# Mutating an antibody Fv against a HigA2-like helix-turn-helix protein

The target was a HigA2-like helix-turn-helix domain-containing protein. Its site comprised a lysine-rich helical face and neighbouring loops.

Target sequence: MEIISLNNLDSAGIKTKLLYIINKIVEKNAWTQAFAAEKLGIDQPKVSQIKNGKIDGFSLERLLGFLKKLDHEITITMTESQEIKSEAEKVKHEVESQ

Starting Fv: VH: QVQLQESGPGLVKPSETLSLTCTVSGFSGNANIIHWVRQAPGKGLEWLGVIFSPDDPEYNTPFTSRLTISVDTSKNQFSLKLSSVTAADTAVYYCARSVGMGLEHWGQGTLVTVSS VL: EIVLTQSPDFQSVTPKEKVTITCRASQSVDKLLHWYQQKPDQSPKLLIKHATESVSGIPSRFSGSGSGTDFTLTINSLEAEDAATYYCQQSDNSPLTFGQGTKLEIK

The predicted pose of the binder on its target:
Amino acid sequence: MEIISLNNLDSAGIKTKLLYIINKIVEKNAWTQAFAAEKLGIDQPKVSQIKNGKIDGFSLERLLGFLKKLDHEITITMTESQEIKSEAEKVKHEVESQ
Amino acid sequence: QVQLQESGPGLVKPSETLSLTCTVSGFSGNANIIHWVRQAPGKGLEWLGVIFSPDDPEYNTPFTSRLTISVDTSKNQFSLKLSSVTAADTAVYYCARSVGMGLEHWGQGTLVTVSS
Amino acid sequence: EIVLTQSPDFQSVTPKEKVTITCRASQSVDKLLHWYQQKPDQSPKLLIKHATESVSGIPSRFSGSGSGTDFTLTINSLEAEDAATYYCQQSDNSPLTFGQGTKLEIK
Repeated sequence: MEIISLNNLDSAGIKTKLLYIINKIVEKNAWTQAFAAEKLGIDQPKVSQIKNGKIDGFSLERLLGFLKKLDHEITITMTESQEIKSEAEKVKHEVESQ
Repeated sequence: QVQLQESGPGLVKPSETLSLTCTVSGFSGNANIIHWVRQAPGKGLEWLGVIFSPDDPEYNTPFTSRLTISVDTSKNQFSLKLSSVTAADTAVYYCARSVGMGLEHWGQGTLVTVSS
Repeated sequence: EIVLTQSPDFQSVTPKEKVTITCRASQSVDKLLHWYQQKPDQSPKLLIKHATESVSGIPSRFSGSGSGTDFTLTINSLEAEDAATYYCQQSDNSPLTFGQGTKLEIK
């Protein structure tokens, strides 16, 4: 289970974490670039961009879509931000293999 | 083309805070996942932590109470602070960048000596 | 935490020999194991990523094998410049951990 807090993250930080998660899934499954491309619904140059950390070529929506294609569940949790306790507010991004 | 450079004081007194900066350049449109690793003289490599974004540092368990890793994303400038240092914290400190799962780019390292 | 145990700790080697260094993980890390070379007074340099994957700019005499718990770094036809300390490192589970290192010296 991965949890990403959005309170102080910019778009680049969120994309960085998502790319890290996607890369870990691909490498743990030992997929070839060709198979990863097929699984993600993109071409091999795009897989190479993901593996090299090229975040400016991918929208946040597209990266979340890749996680869905990898059979992962995404949960977004929001709370009112008044005097929320010492622990940082978190958006729950649940990653489960099926 | 990616370059990392550590900087900071080489001598720190016991009980004080060790503070280092890592400046990253040569990364157009790339994610910067920065790890800190140290190496005591004559010893092996010890992973201290990583930062994915300003709100997302991870620390090695022994350091959770003393270590702060932070980033200024507008300048790609990463910081490490280790409080309450002792002679056991004398080491060469490295920053290293990961874009995949390996640590692909390393800074030159900076020696920090903790001594009275 | 995952403990990585390298073997041998030290080896004195003759140029042009084949050298094998092993790394054993306390639990499976799949292929998320990496090898680094560190020469005296230098920072570590990535040699092999994901157990077997070559890294640009690294001489072809370096190769890696293994998956799960048992991994091997091989140097085919050792050169004098390969005298260094070699580390394995896993990235499967936090905290990231390194092996204790294997020092190669030239006879």

Binder residues carry H: (heavy) or L: (light), with sequential numbering along each chain; target residues have no prefix. Every structure and effect described here came from computation, not measurement.

## Round 1: H:A31H and H:M101A

H:A31 in CDR-H1 touched T16 and shared a backbone hydrogen bond with G53, while H:M101 in CDR-H3 lay against Y20 and K24. In the prediction, the double change seemed to hurt. The variant could not be placed reliably, and neither mutation could be blamed alone.

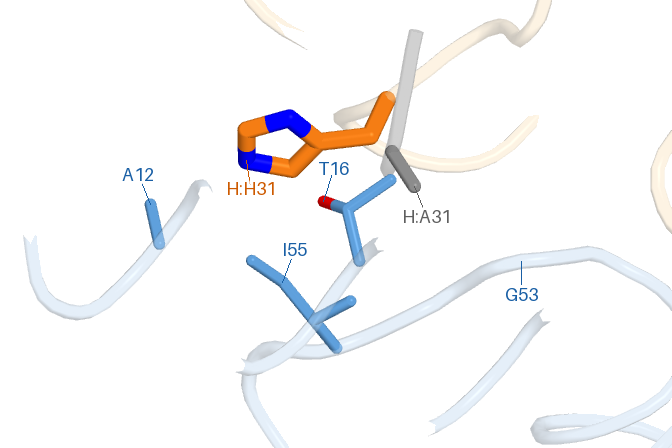
H:A31H near T16, G53 and I55, with the old side chain gray, the new one orange and target residues blue. These views use one predicted model apiece and draw its polar contacts as dashes; the text counts only contacts that most of the models share.

## Round 2: H:E58L

H:E58 in CDR-H2 only grazed K17. For H:E58L, predicted binding was far lower than the parent's. No dependable geometry emerged, but removing a negative charge near a lysine may have cost more than the faint contact suggested.

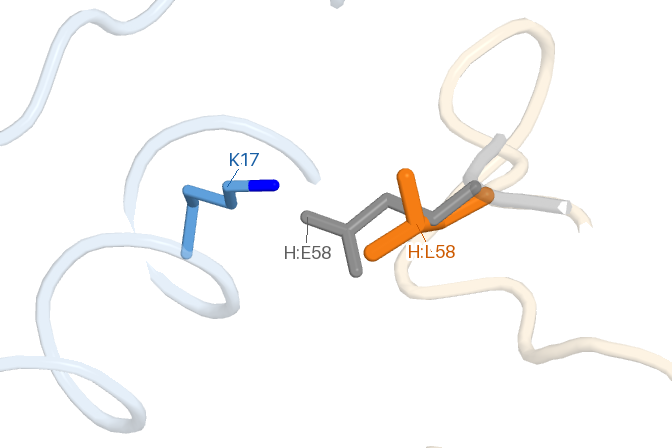
H:E58L beside target K17.

## Round 3: H:F52V and L:H50K

H:F52 in CDR-H2 rested on K17 and Y20, and L:H50 in CDR-L2 hydrogen-bonded to E27. The binder bearing both mutations was predicted to underperform the parent badly. Its placement was uncertain. Valine may have been too small to replace the ring, although that mutation was not isolated.

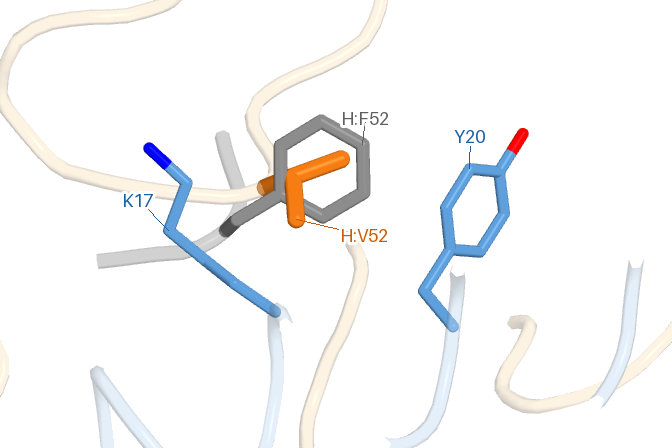
H:F52V with target K17 and Y20.

## Round 4: H:D55Y and L:H50K

H:D55 in CDR-H2 hydrogen-bonded to N8, including its backbone, and L:H50 bonded to E27. Modelled binding after these mutations was worse than the parent's. The complex was too uncertain to show whether the new lysine reached E27.

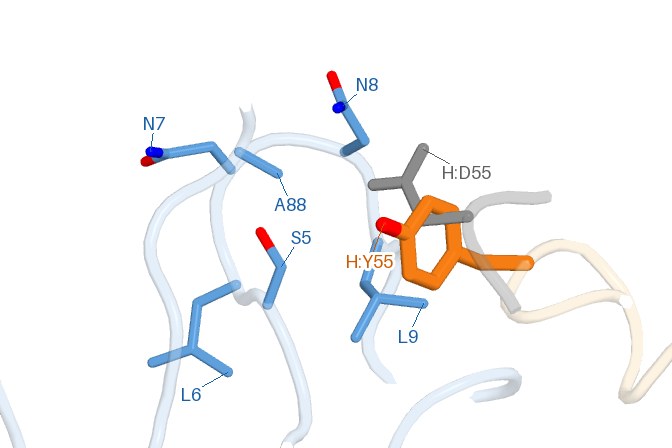
H:D55Y near target N7, N8 and L9.

## Round 5: H:S53L and L:H50K

H:S53 in CDR-H2 sat against G13, and L:H50 against E27. In silico, the variant's affinity declined sharply relative to the parent. No contacts could be assigned reliably. Leucine may have crowded the helix, but L:H50K had now accompanied three setbacks and was also suspect.

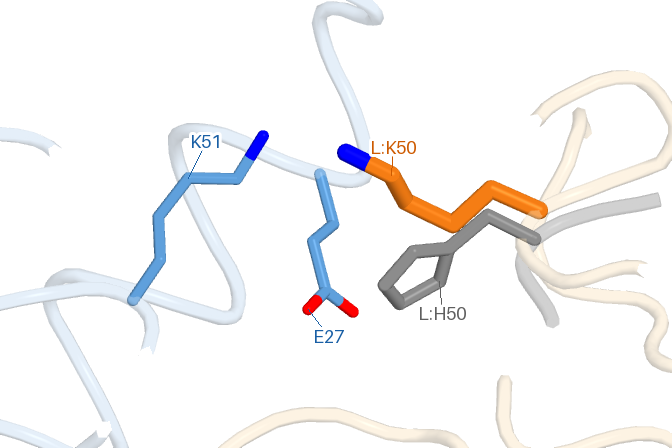
L:H50K with target E27 and K51.

## Round 6: H:V99W and L:H50N

H:V99 in CDR-H3 touched only N52, while L:H50 contacted E27. With both mutations, the complex was expected to form more readily, and this variant became the parent.

H:W99 spread across L19, Y20, N23, K51, N52 and G53 and hydrogen-bonded to the I50 backbone. L:N50 kept the hydrogen bond to E27. Elsewhere, H:D56 gained packing with L9 and L:D30 with K28, while H:A31 and H:I33 left T16 and H:G29 lost its bond to I55. The indole plausibly filled space between helices that valine could not reach, though the mutations shared the credit.

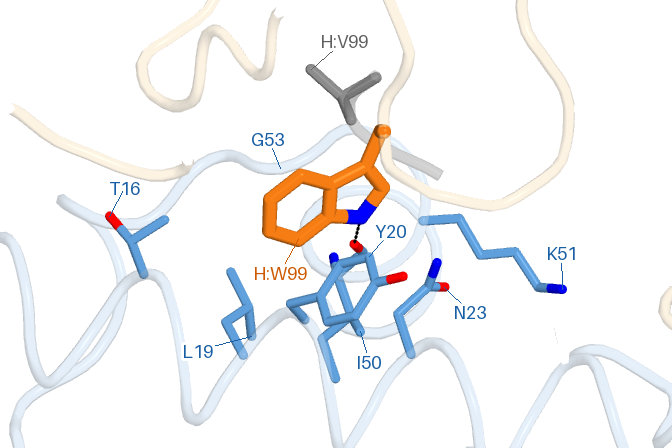
H:V99W among target L19, Y20, N23, I50 and K51.

## Round 7: L:K31F and L:D92E

L:K31 in CDR-L1 brushed E27, K28 and A30. L:D92 in CDR-L3 made a backbone hydrogen bond to K24 and a salt bridge with K28. The paired change seemed to help predicted binding, and both mutations were carried forward.

L:F31 settled against K28 and A30, while L:E92 preserved the aspartate's interactions. H:M101 gained a backbone hydrogen bond to E27, and L:E53 no longer sat close to that like charge. Phenylalanine probably suited the hydrocarbon stem of K28 better than another lysine did, although the longer acid may also have contributed.

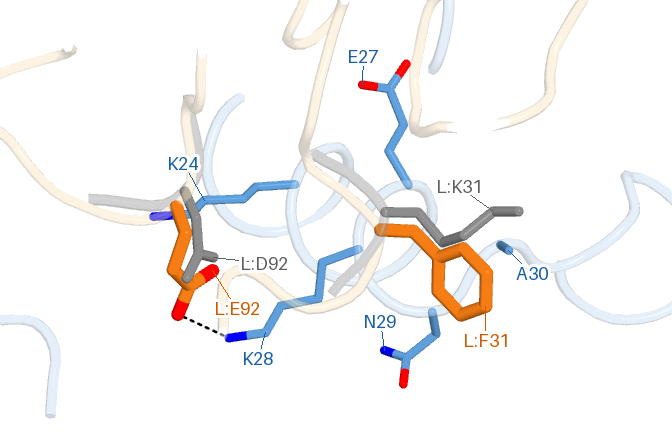
L:K31F and L:D92E with target K24, E27, K28 and A30.

## Round 8: H:R97S

H:R97, at the base of CDR-H3, had no persistent contact with the target. For H:R97S, computed binding was higher, making it the new parent.

Serine made no lasting contact either, and H:N30 lost hydrogen bonds to K54 and the N52 backbone, so the contacts did not explain the gain. A change in loop shape, or less positive charge near a lysine-rich site, may have been responsible.

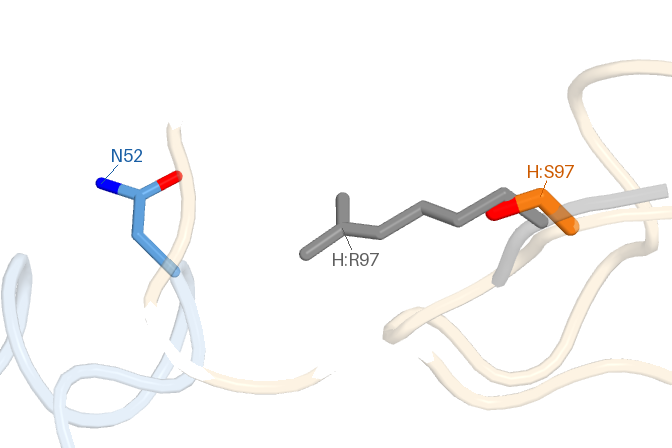
H:R97S shown with target N52.

## Round 9: H:M101L and L:F31K

H:M101 lay along Y20, K24 and E27, with its backbone bonded to E27. In this parent, L:F31 covered K28, N29 and A30 and shared a backbone hydrogen bond with K28. The binder bearing these mutations fell far short of the parent in the prediction.

Leucine kept the packing partners but lost the hydrogen bond. The restored lysine scarcely reached K28, and L:E53 again approached E27. Undoing the contacts gained in round 7 was a likely cause.

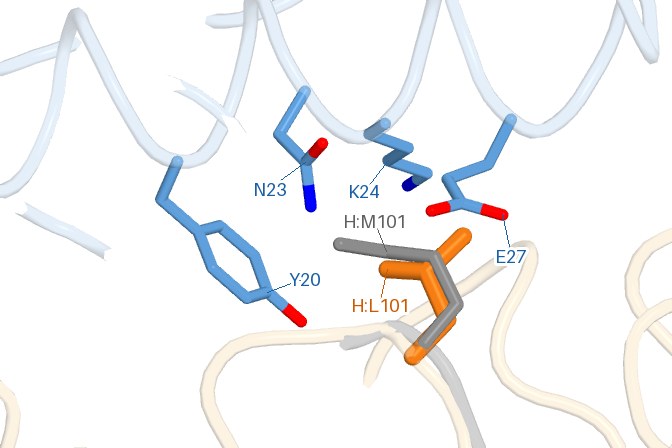
H:M101L with target Y20, N23, K24 and E27.

## Round 10: H:N30A and H:F52Y

H:N30 in CDR-H1 leaned on K54, and H:F52 on K17 and Y20. Predicted binding after the mutations was far worse than the parent's. Without a trustworthy structure, lost K54 packing could not be distinguished from a poorly accommodated tyrosine hydroxyl.

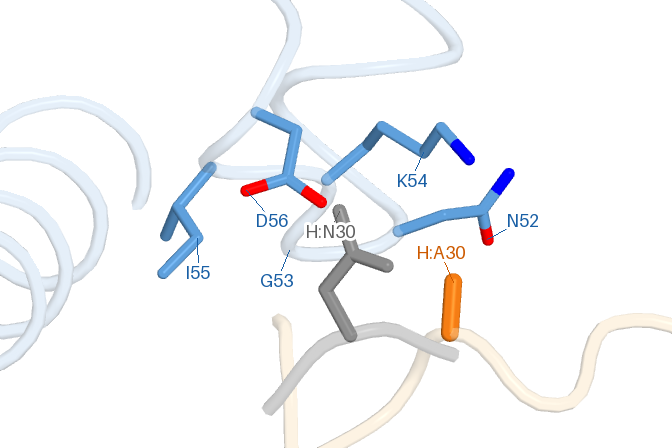
H:N30A beside the target stretch from N52 to D56.

## Round 11: H:W99Y and H:M101W

H:W99 spanned T16, L19, Y20 and K51 through G53 and bonded to the I50 backbone. H:M101 contacted Y20, K24 and E27. In silico, affinity declined steeply relative to the parent.

H:Y99 made a backbone hydrogen bond to N23 but lost the I50 bond and packed only against N52 and G53. H:W101 touched just K24. Both positions had let go of Y20, suggesting that shape mattered more here than aromatic character alone.

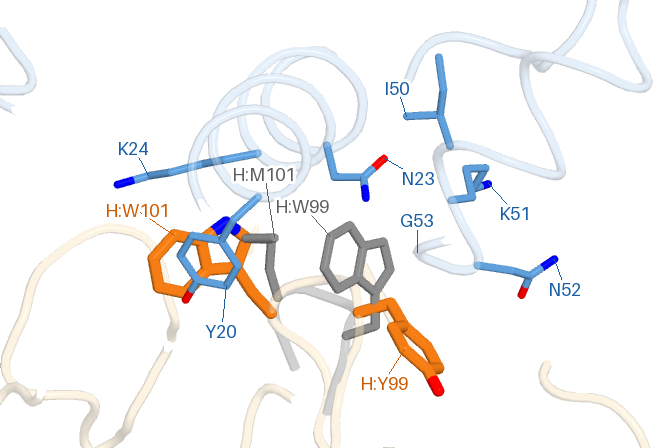
H:W99Y and H:M101W with target Y20, N23, K24, I50 and N52.

## Round 12: H:G100N and L:F31D

H:G100 in CDR-H3 skimmed N23 and E27, while L:F31 covered K28 through A30. With these mutations, the complex was expected to form much less readily than the parent's.

H:N100 made only glancing contacts, and L:D31 retained only packing with K28. H:W99 gained a backbone bond to N23, but H:M101 lost its bond to E27 and L:E53 neared that acid again. The resemblance to round 9 suggested that this light-chain position favored a nonpolar surface over either charge, though losing glycine's flexibility may also have hurt.

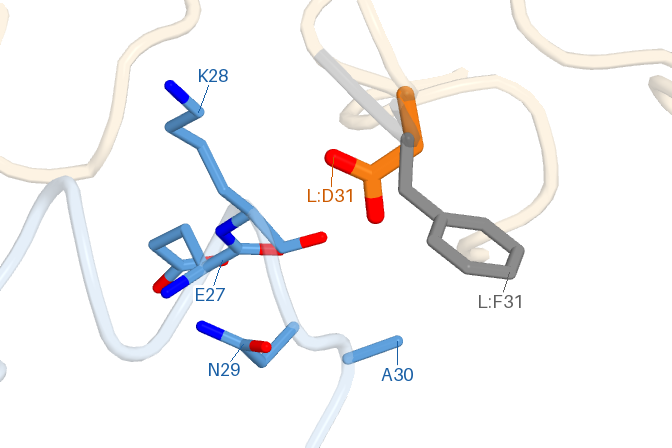
L:F31D with target E27, K28, N29 and A30.

## Round 13: H:D55Y and H:W99F

In the parent, H:D55 rested against N8, and H:W99 bridged the helices and bonded to I50. The change seemed to hurt modelled binding.

H:Y55 reached N8 and L9, while H:D56 lost its L9 contact. H:F99 kept much of the packing, including L19 and Y20, but lost T16, K51 and the I50 hydrogen bond. Phenylalanine is smaller than tryptophan and lacks its ring NH donor, which could account for part of the decline.

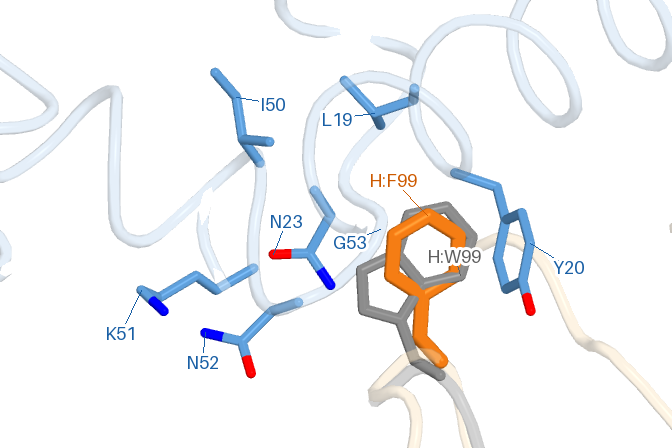
H:W99F among target L19, Y20, N23, I50 and N52.

## Round 14: H:F52N and L:L32Y

H:F52 covered K17 and Y20, and L:L32 in CDR-L1 nestled among K24, E27 and K28. For this pair, predicted binding was far lower than the parent's. No convincing bound arrangement was found. Asparagine may have given up nonpolar packing, tyrosine may have been too bulky, or both.

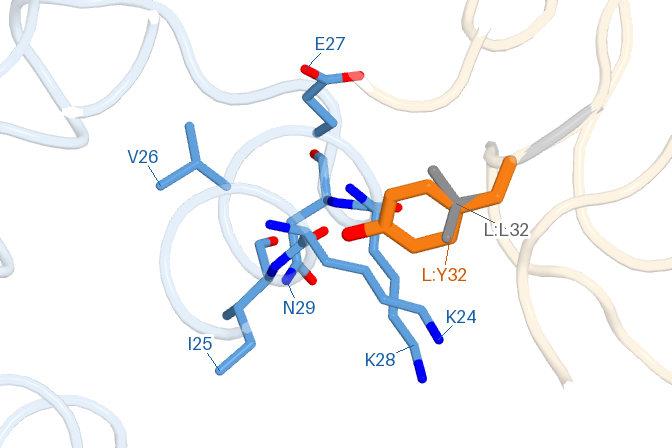
L:L32Y laid onto the parent's pose, near target K24, E27 and K28.

## Round 15: H:D56S and L:D30T

H:D56 in CDR-H2 touched L9 and formed a salt bridge with K17, while L:D30 in CDR-L1 paired with K28. The binder bearing both mutations was computed to underperform the parent by a wide margin.

H:S56 had no stable contact, and L:T30 kept only packing against K28. H:E58 also came near the like-charged E2. Losing the salt bridges was the likeliest explanation, although their separate costs were unknown.

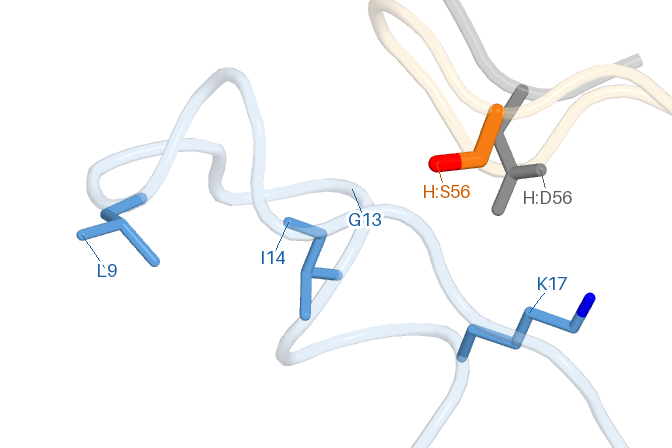
H:D56S with target L9, G13, I14 and K17.

## Round 16: H:D55S

H:D55 lay against N8. Predicted binding after H:D55S was worse than the parent's. Serine traded that packing for a hydrogen bond to the N8 backbone. Since both serine and tyrosine appeared only in poorer variants, aspartate's negative charge may have mattered even without a salt bridge.

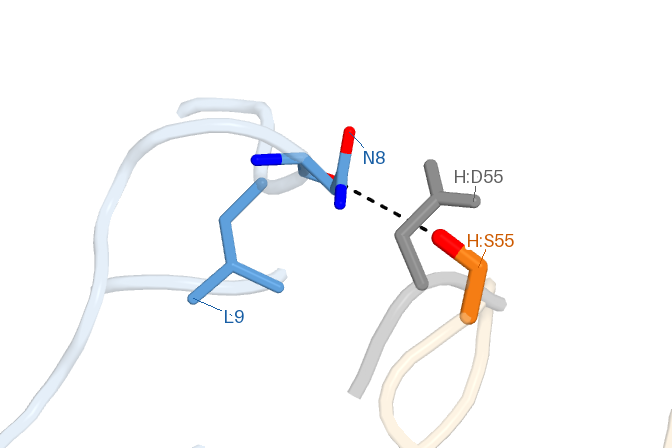
H:D55S beside target N8 and L9.

## Final design: H:R97S, H:V99W, L:K31F, L:H50N and L:D92E

The round 8 variant was the best overall. Its predicted binding was far better than the starting Fv's, and its interface was modelled with confidence.

Final Fv: VH: QVQLQESGPGLVKPSETLSLTCTVSGFSGNANIIHWVRQAPGKGLEWLGVIFSPDDPEYNTPFTSRLTISVDTSKNQFSLKLSSVTAADTAVYYCASSWGMGLEHWGQGTLVTVSS VL: EIVLTQSPDFQSVTPKEKVTITCRASQSVDFLLHWYQQKPDQSPKLLIKNATESVSGIPSRFSGSGSGTDFTLTINSLEAEDAATYYCQQSENSPLTFGQGTKLEIK

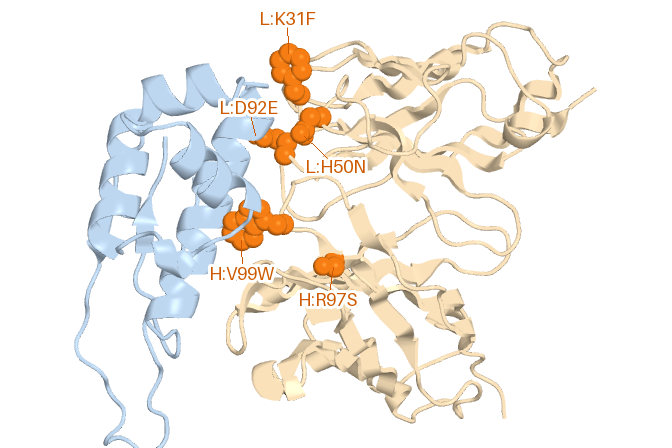
The whole final complex, with the target pale blue, the binder pale orange and side chains that differ from the start as orange spheres.

## What the predictions favored

At the centre, the predictions favored large, well-fitted nonpolar side chains around Y20: H:F52, the flexible H:M101, and H:W99, whose indole could both span the helices and bond to the I50 backbone. Near K28, they favored packing by L:F31 and L:L32, with neutral L:N50 bonding to E27.

Around this core, acids met the target's lysines: H:D56 and H:E58 formed salt bridges with K17, and L:D30 and L:E92 with K28. Single mutations supported keeping H:D55 and H:E58 and replacing H:R97 with serine; the other preferences were inferred from paired changes.

The changes to avoid were neutralizing those acids, putting a charge in place of L:F31, and replacing H:F52, H:W99 or H:M101, even with similar residues. L:H50K and added bulk at H:A31, H:S53, H:G100 or L:L32 also appeared only in variants predicted to bind worse.